Side-chain requirements for a minibinder against a MerR-type helix-turn-helix domain

The site on this target, an HTH MerR-type domain-containing protein, posed a problem of mixed chemistry. Its helices present aliphatic and aromatic side chains interspersed with charged and polar ones, so a binder had to cover nonpolar surface without stranding groups that need water or a hydrogen-bond partner. All structures and binding effects described here were predicted by modelling and are not experimental findings.

The target sequence was: MKIGELAARTGVSIRSLRYYEQQGLLTPVRNENGYREYSMLAEEQVRTIQLYLNLGLSTEQIAGFLHCVLKNKEAFCAEVFPIFRQKIAEIEAQIHQLNHIKMNLEERMQSILDERESEEAEECK

The 83-residue starting minibinder was: QTEDPRERFAAILERLLGSAPGISPRIRRALLRLQRAFRDGRPDDVEEALAELLREVRESGNGDWDFPSLFALAQVFQQIRRQ

The two are predicted to dock like this:
């Protein structure tokens, strides 16, 4: 597929796809006419990049991890520890914030139920 | 440069299979399927197995395992394909 179709399928702009190529995250093949082509594997690679961007990683961080693996031939690179530790701390903060929102909604629901019971008691009079 | 991308692919794949005691059976089976496709030397089968592996991992929600190594496999295979 051409870069325009890849962009349409993934929802990623052509500019971003070219940036992924520049960072070494995406490697097109060239057809017989010298044009860039992308396979279904490229689509999955882009969707995987999107997943990690949505987790809060930058393309530069993703490229750094890839480079570390390629250079060191290790299954895991210790350079990721401080990045993962900071991301985990950010996620923990979000969990705390979401729990607070959940508790507020539960209290609001209980208030609505209490008001409904008060209305029913008043009607019985 | 001078590194053989086929040897690099094999090295990364072997490392994933040997150091993955905590991965799910689905992902282990996908890795073994990829290894078989690579050994058989059918580029289209390797590409399909890689695409499936990336999809399986993304959909499993196990984002803390070795994504960089899996992504490196895909990149190295695309280099093999260009040759």
């Amino acid at each position: 597929m051409k870069i325009g179709e890849l962009a349409a399928r993934t929802g990623v702009s052509i500019r971003s796809l070219r940036y992924y190529e520049q960072q070494g995250l995406l490697t097109p093949v060239r057809n017989e006419n010298g044009y860039r082509e992308y396979s279904m594997l490229a689509e999955e690679q882009v969707r995987t990049i999107q997943l990690y961007l949505n987790l809060g990683l930058s393309t530069e961080q993703i490229a750094g991890f890839l480079h570390c693996v390629l250079k060191n031939k290790e299954a895991f690179c210790a350079e990721v520890f401080p990045i993962f530790r900071q991301k985990i701390a950010e996620i923990e903060a979000q969990i705390h914030q979401l729990n607070h929102i959940k508790m507020n909604l539960e209290e609001r629901m209980q208030s609505i139920l209490d008001e409904r019971e008060s209305e029913e008691a008043e009607e019985c009079k | 440069q001078t590194e053989d991308p086929r040897e690099r692919f094999a090295a990364i794949l072997e490392r994933l299979l040997g150091s993955a005691p905590g991965i799910s059976p689905r992902i282990r089976r996908a890795l073994l399927r990829l290894q078989r496709a690579f050994r058989d030397g059918r580029p289209d089968d390797v590409e399909e197995a890689l695409a499936e592996l990336l999809r399986e991992v993304r959909e499993s929600g196990n984002g803390d395992w070795d994504f960089p190594s899996l992504f490196a496999l895909a990149q190295v295979f695309q280099q093999i394909r260009r040759q």

Each step introduced mutations into the best binder so far, termed the reference, and was judged against it.

In the S19A/L54R/D66N/R82Q variant, predicted recognition of the target was far poorer than in the reference, and no reliable pose emerged. Binder L54 had lain against target E44 and Q45, whereas the other three residues made little or no contact. Arginine at 54 was therefore a plausible, though unisolated, cause.

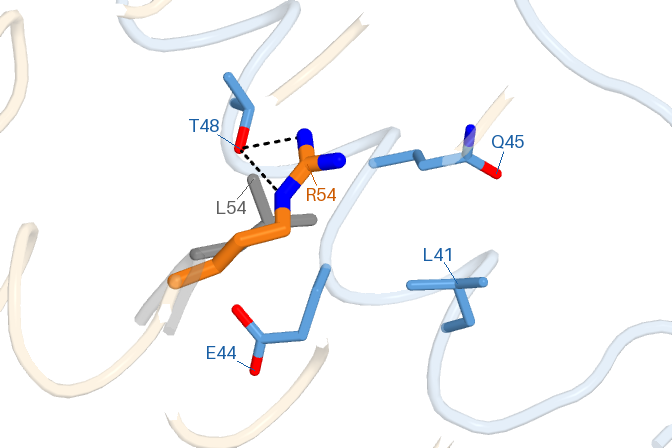
Binder mutation L54R near target L41, E44, Q45 and T48, with the old side chain gray, the new one orange and target residues blue. In every panel, a dashed line is a polar contact in that particular model; the text counts only contacts that most of the models share.

Next to the reference, the A74H variant was predicted to bind worse, and it could not be placed with confidence. The binder's alanine had rested on target L41 and Q45, where an imidazole ring probably lacked room.

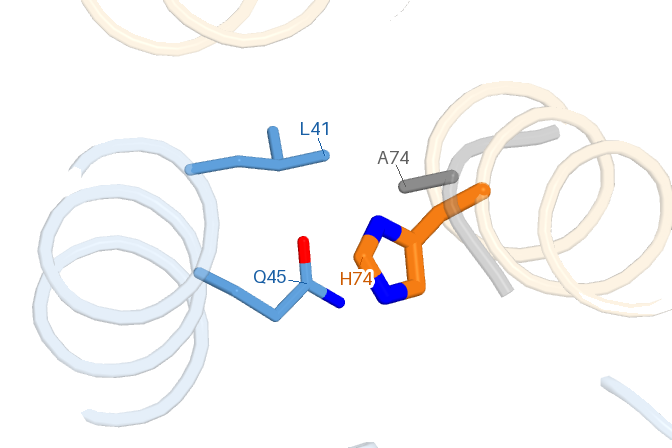
Mutation A74H beside target L41 and Q45.

With I12M/R15H present, the binder's modelled hold on the target stayed about the same. Binder R15 had hydrogen-bonded to the backbone of target K73 and E74, while histidine only grazed K73; methionine lost the faint contact of binder I12 with target L70. These interactions appeared dispensable, and the reference was kept.

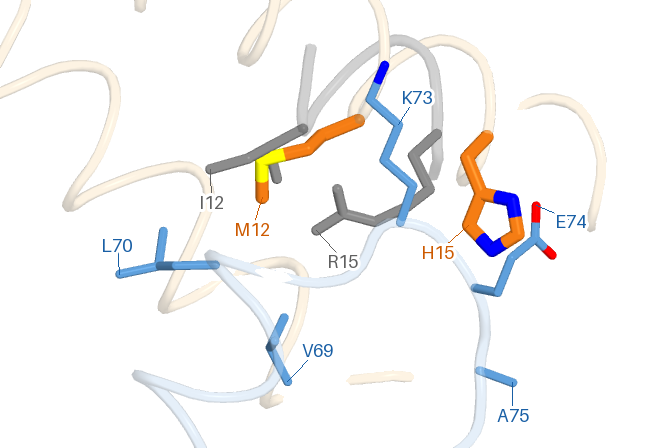
Mutations R15H and I12M near target V69, L70, K73, E74 and A75.

Mutant F67H roughly preserved predicted binding and was not adopted. The binder's phenylalanine had packed against target T48 and Y52, whereas histidine merely brushed L51 and Y52, suggesting that the phenyl ring was not essential.

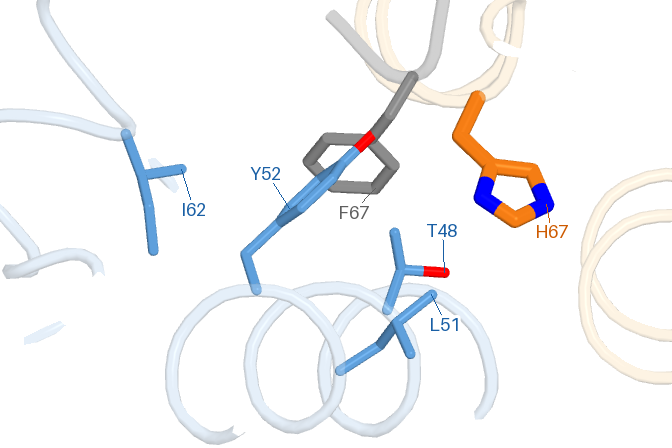
Mutation F67H among target T48, L51, Y52 and I62.

Carrying F77Q, the binder was expected to bind much as the reference did, and the mutation was set aside. Binder F77 had scarcely reached target L41, so a glutamine without steady contacts probably sacrificed little.

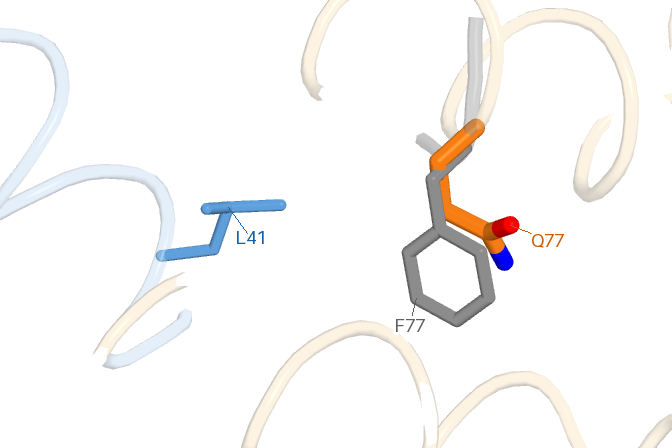
Mutation F77Q near target L41.

In the G63V/F67L variant, predicted recognition improved, and it became the reference. Binder L67 met target T48 and Y52 just as phenylalanine had, and binder position 63 made no steady contact before or after. Leucine may have fitted better, or valine may have stiffened the loop, but the contacts did not explain the gain.

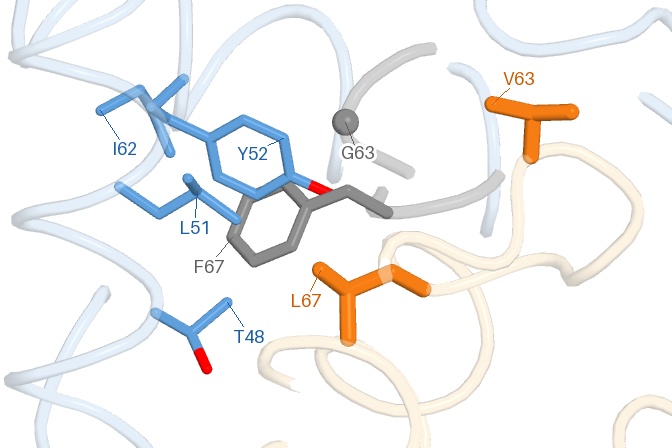
Mutations F67L and G63V near target T48, L51, Y52 and I62.

Relative to the new reference, F71I/A72F was computed to bind far worse. Binder F71 had spanned target L25, Q45, T48, I49 and L66; isoleucine kept T48 and L66 and reached Y52, but abandoned the rest. Binder F72 pressed more closely on target L66 and L70 than alanine had. An underfilled pocket, crowding beside it, or both could have been responsible.

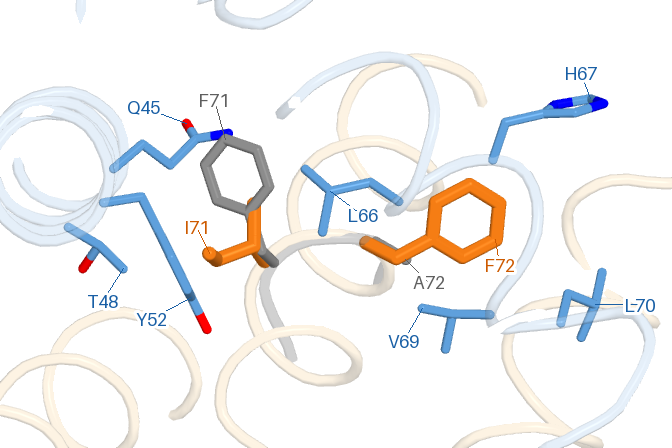
Mutations F71I and A72F near target Q45, T48, Y52, L66 and L70.

Once S69L was present, the predicted hold tightened, and the mutation was carried forward. The binder's serine had hardly met target V69, whereas leucine packed against it, plausibly shielding more nonpolar surface from water. Binder R15 and R58 also gained hydrogen bonds to the backbone of target V69 and E44, respectively, although binder Q75 lost its contacts with target L25.

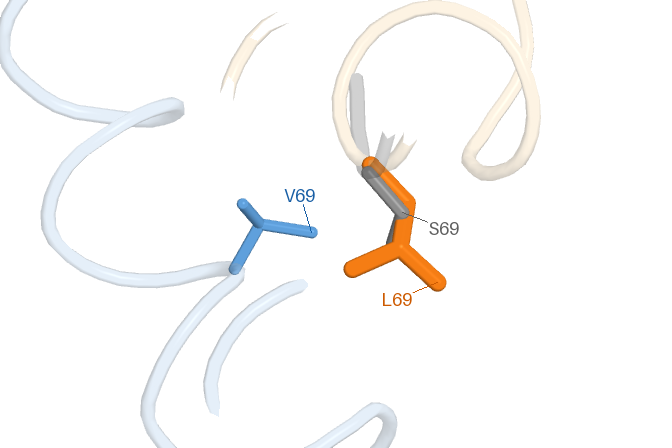
Mutation S69L beside target V69.

Mutant L50R showed greatly diminished binding in the model, which found no dependable pose. Binder L50 had packed on target L41, and a charged guanidinium group was probably a poor partner for that hydrocarbon side chain.

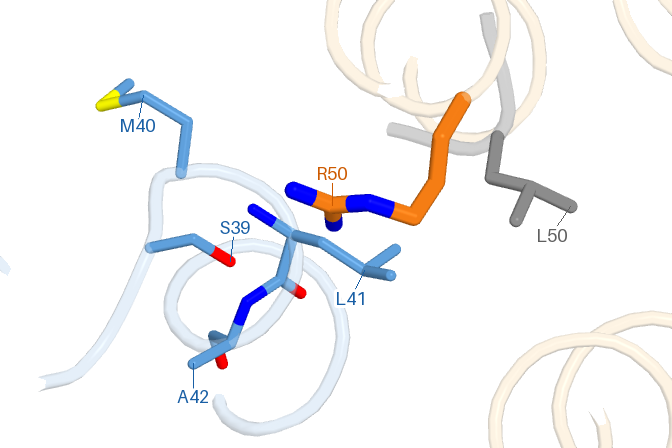
Mutation L50R, superimposed on the reference pose, near target S39, M40, L41 and A42.

Carrying E47M/R58Q/D64Y/L69F, the design was predicted to be a weaker binder. Binder Q58 retained arginine's hydrogen bonds but not its salt bridge to target E44, and binder M47 lacked glutamate's hydrogen bond to target S39. Binder Y64 added packing on target L55 and F84, while F69 stayed on target V69. The lost polar interactions may have outweighed the added packing, though no mutation was tested alone.

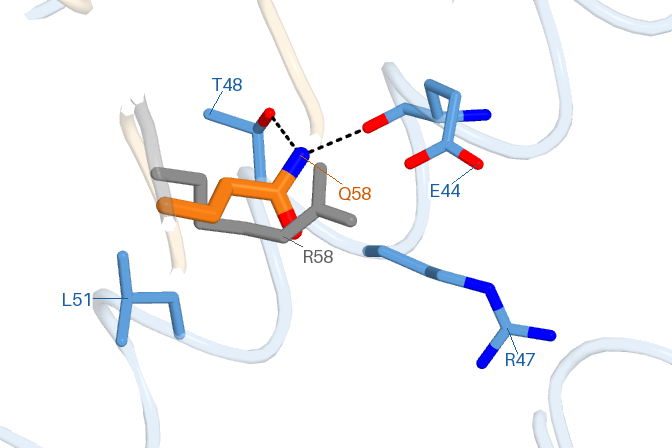
Mutation R58Q near target E44, R47, T48 and L51.

In the L54M/L67Y/F71W/R82G variant, computed recognition was poorer, and the pose shifted. Binder W71 formed hydrogen bonds with target L25 and Q45 but left T48 and I49. Binder Y67 exchanged target T48 and Y52 for L51, M54 lost target Q45, and G82 lost target T27. The larger rings may have displaced the binder, with new contacts from its first helix failing to compensate.

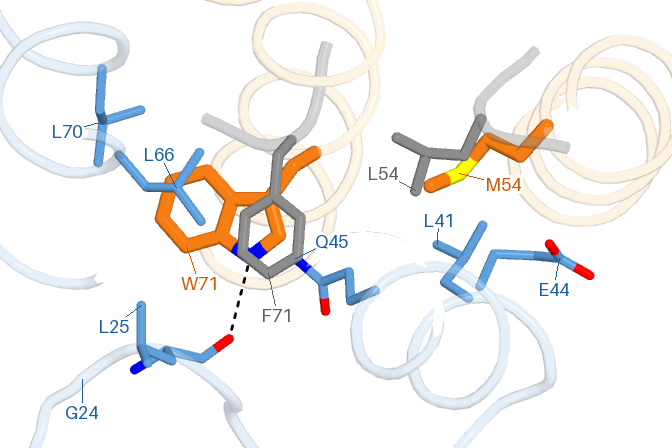
Mutations F71W and L54M near target L25, L41, E44, Q45, L66 and L70.

Next to the reference, S19E/W65F/Q78L/R82S was predicted to bind better, and it took over that role. Binder E19 gained contact with target K73, a complementary charge, although no salt bridge was seen. Binder L78 kept glutamine's packing on target T27 and L41 without its hydrogen bond to Q45, while binder F65 and S82 made lighter contacts than their predecessors. A nonpolar neighbour may have suited target L41, but the credit could not be divided.

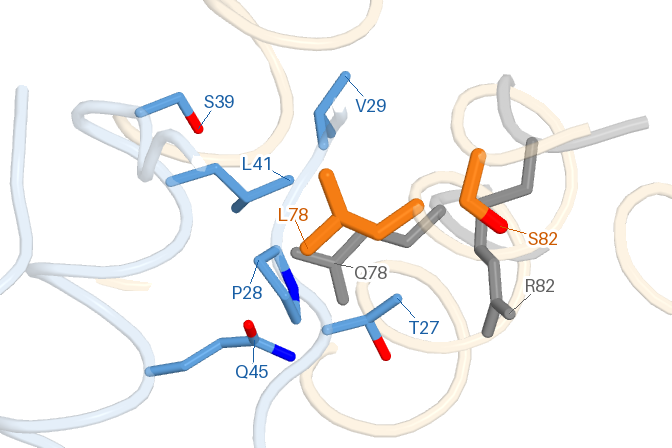
Mutations Q78L and R82S near target T27, P28, L41 and Q45.

With L54F/R55Q present, the modelled hold loosened. Binder F54 retained target E44 but lost Q45, and binder Q55 hydrogen-bonded to E44 where arginine had packed against it. Binder A51 also left target L41, and binder R58 lost its bond to the E44 backbone, suggesting that the third helix sat less well.

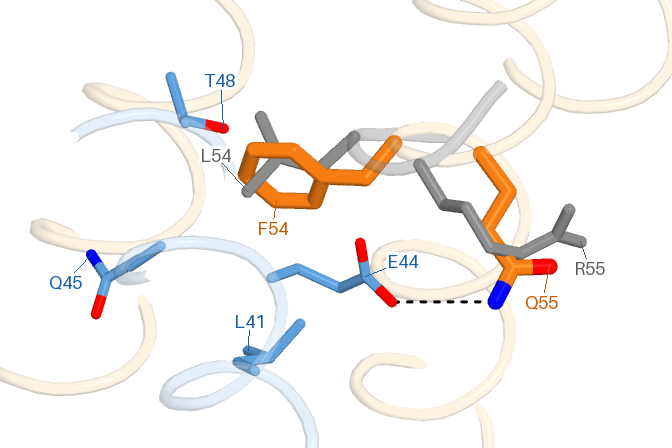
Mutations L54F and R55Q near target L41, E44, Q45 and T48.

Mutant P68A left predicted binding essentially unchanged and was not retained. Like proline, the binder's alanine packed on target F65 and V69, and its backbone added a hydrogen bond to target Y52. A small nonpolar residue seemed sufficient.

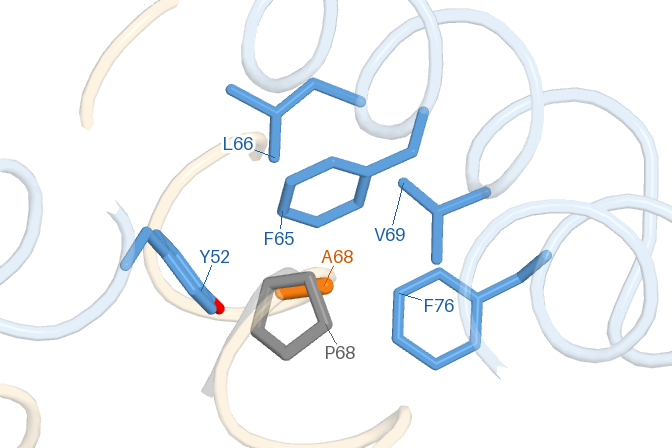
Mutation P68A near target Y52, F65, L66, V69 and F76.

Carrying L50E/R81I, the design was expected to be a far weaker binder. Binder E50 still lay on target L41 and binder I81 gained packing on target V29, but the pose shifted and the first helix lost contacts with target V69 and L70. Together with L50R, this suggested that either charge was unwelcome beside L41, although R81I could have contributed.

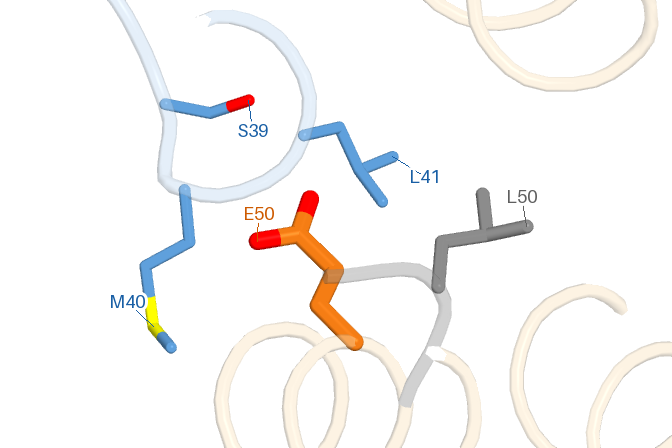
Mutation L50E near target S39, M40 and L41.

In the L50I variant, predicted recognition about equalled that of the reference, which was kept. Isoleucine maintained the packing on target L41, and binder R55 gained a salt bridge to target E44. Position 50 thus seemed to need an aliphatic side chain more than leucine's particular shape.

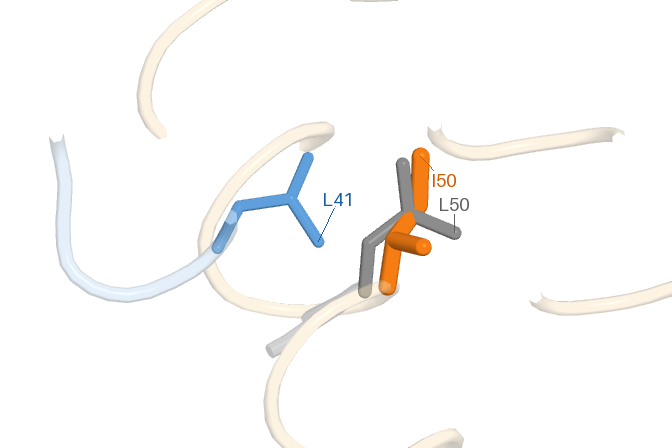
Mutation L50I beside target L41.

Against the reference, F71N was computed to bind far worse. Asparagine kept target T48 and L66 but lost L25, Q45 and I49, and new hydrogen bonds from binder Q75 did not make up the deficit. A short amide presumably left this largely nonpolar pocket underfilled. As a single mutation, it gave direct evidence of the phenylalanine's importance.

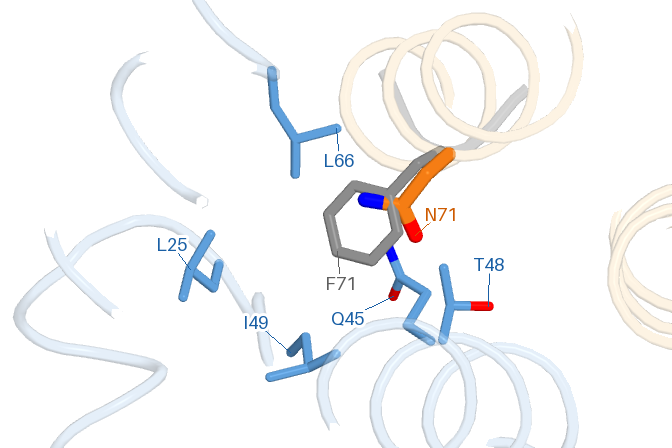
Mutation F71N among target L25, Q45, T48, I49 and L66.

The best design overall carried S19E/G63V/W65F/F67L/S69L/Q78L/R82S and was predicted to bind far better than the starting one. In its confidently modelled interface, binder V63 had come to pack on target L51 and L55, with a backbone hydrogen bond to Y52.

Its sequence was: QTEDPRERFAAILERLLGEAPGISPRIRRALLRLQRAFRDGRPDDVEEALAELLREVRESGNVDFDLPLLFALAQVFLQIRSQ

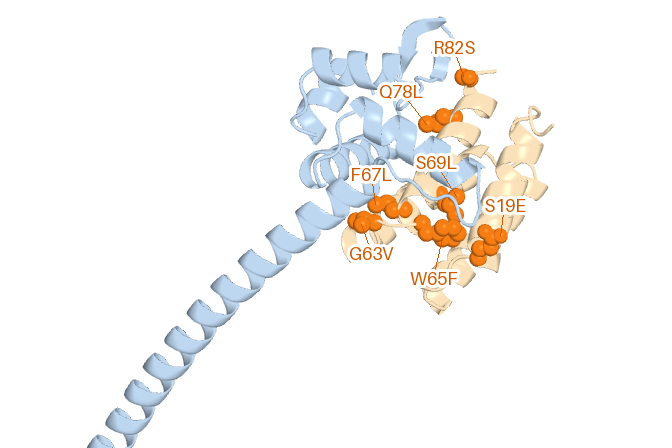
The whole final complex, with the target pale blue, the binder pale orange and side chains that differ from the start as orange spheres.

The predictions favored a nonpolar core with closely matched side-chain sizes. Its centre was phenylalanine at binder position 71, filling the pocket formed by target L25, Q45, T48, I49 and L66; every smaller or larger replacement occurred in a poorer design. Target L41 was best served by leucine or isoleucine at binder position 50 and alanine at 74, and target V69 by leucine at 69. Leucines at 54, 67 and 78 also belonged to the preferred interface, on evidence from combined mutations.

At the polar margin, the models supported keeping binder R58 paired with target E44 and binder E47 with target S39, though neither was tested alone. Binder positions 12, 15, 68 and 77 tolerated the changes tried. The clearest things to avoid were charge at 50, bulk at 74 and a small polar residue at 71.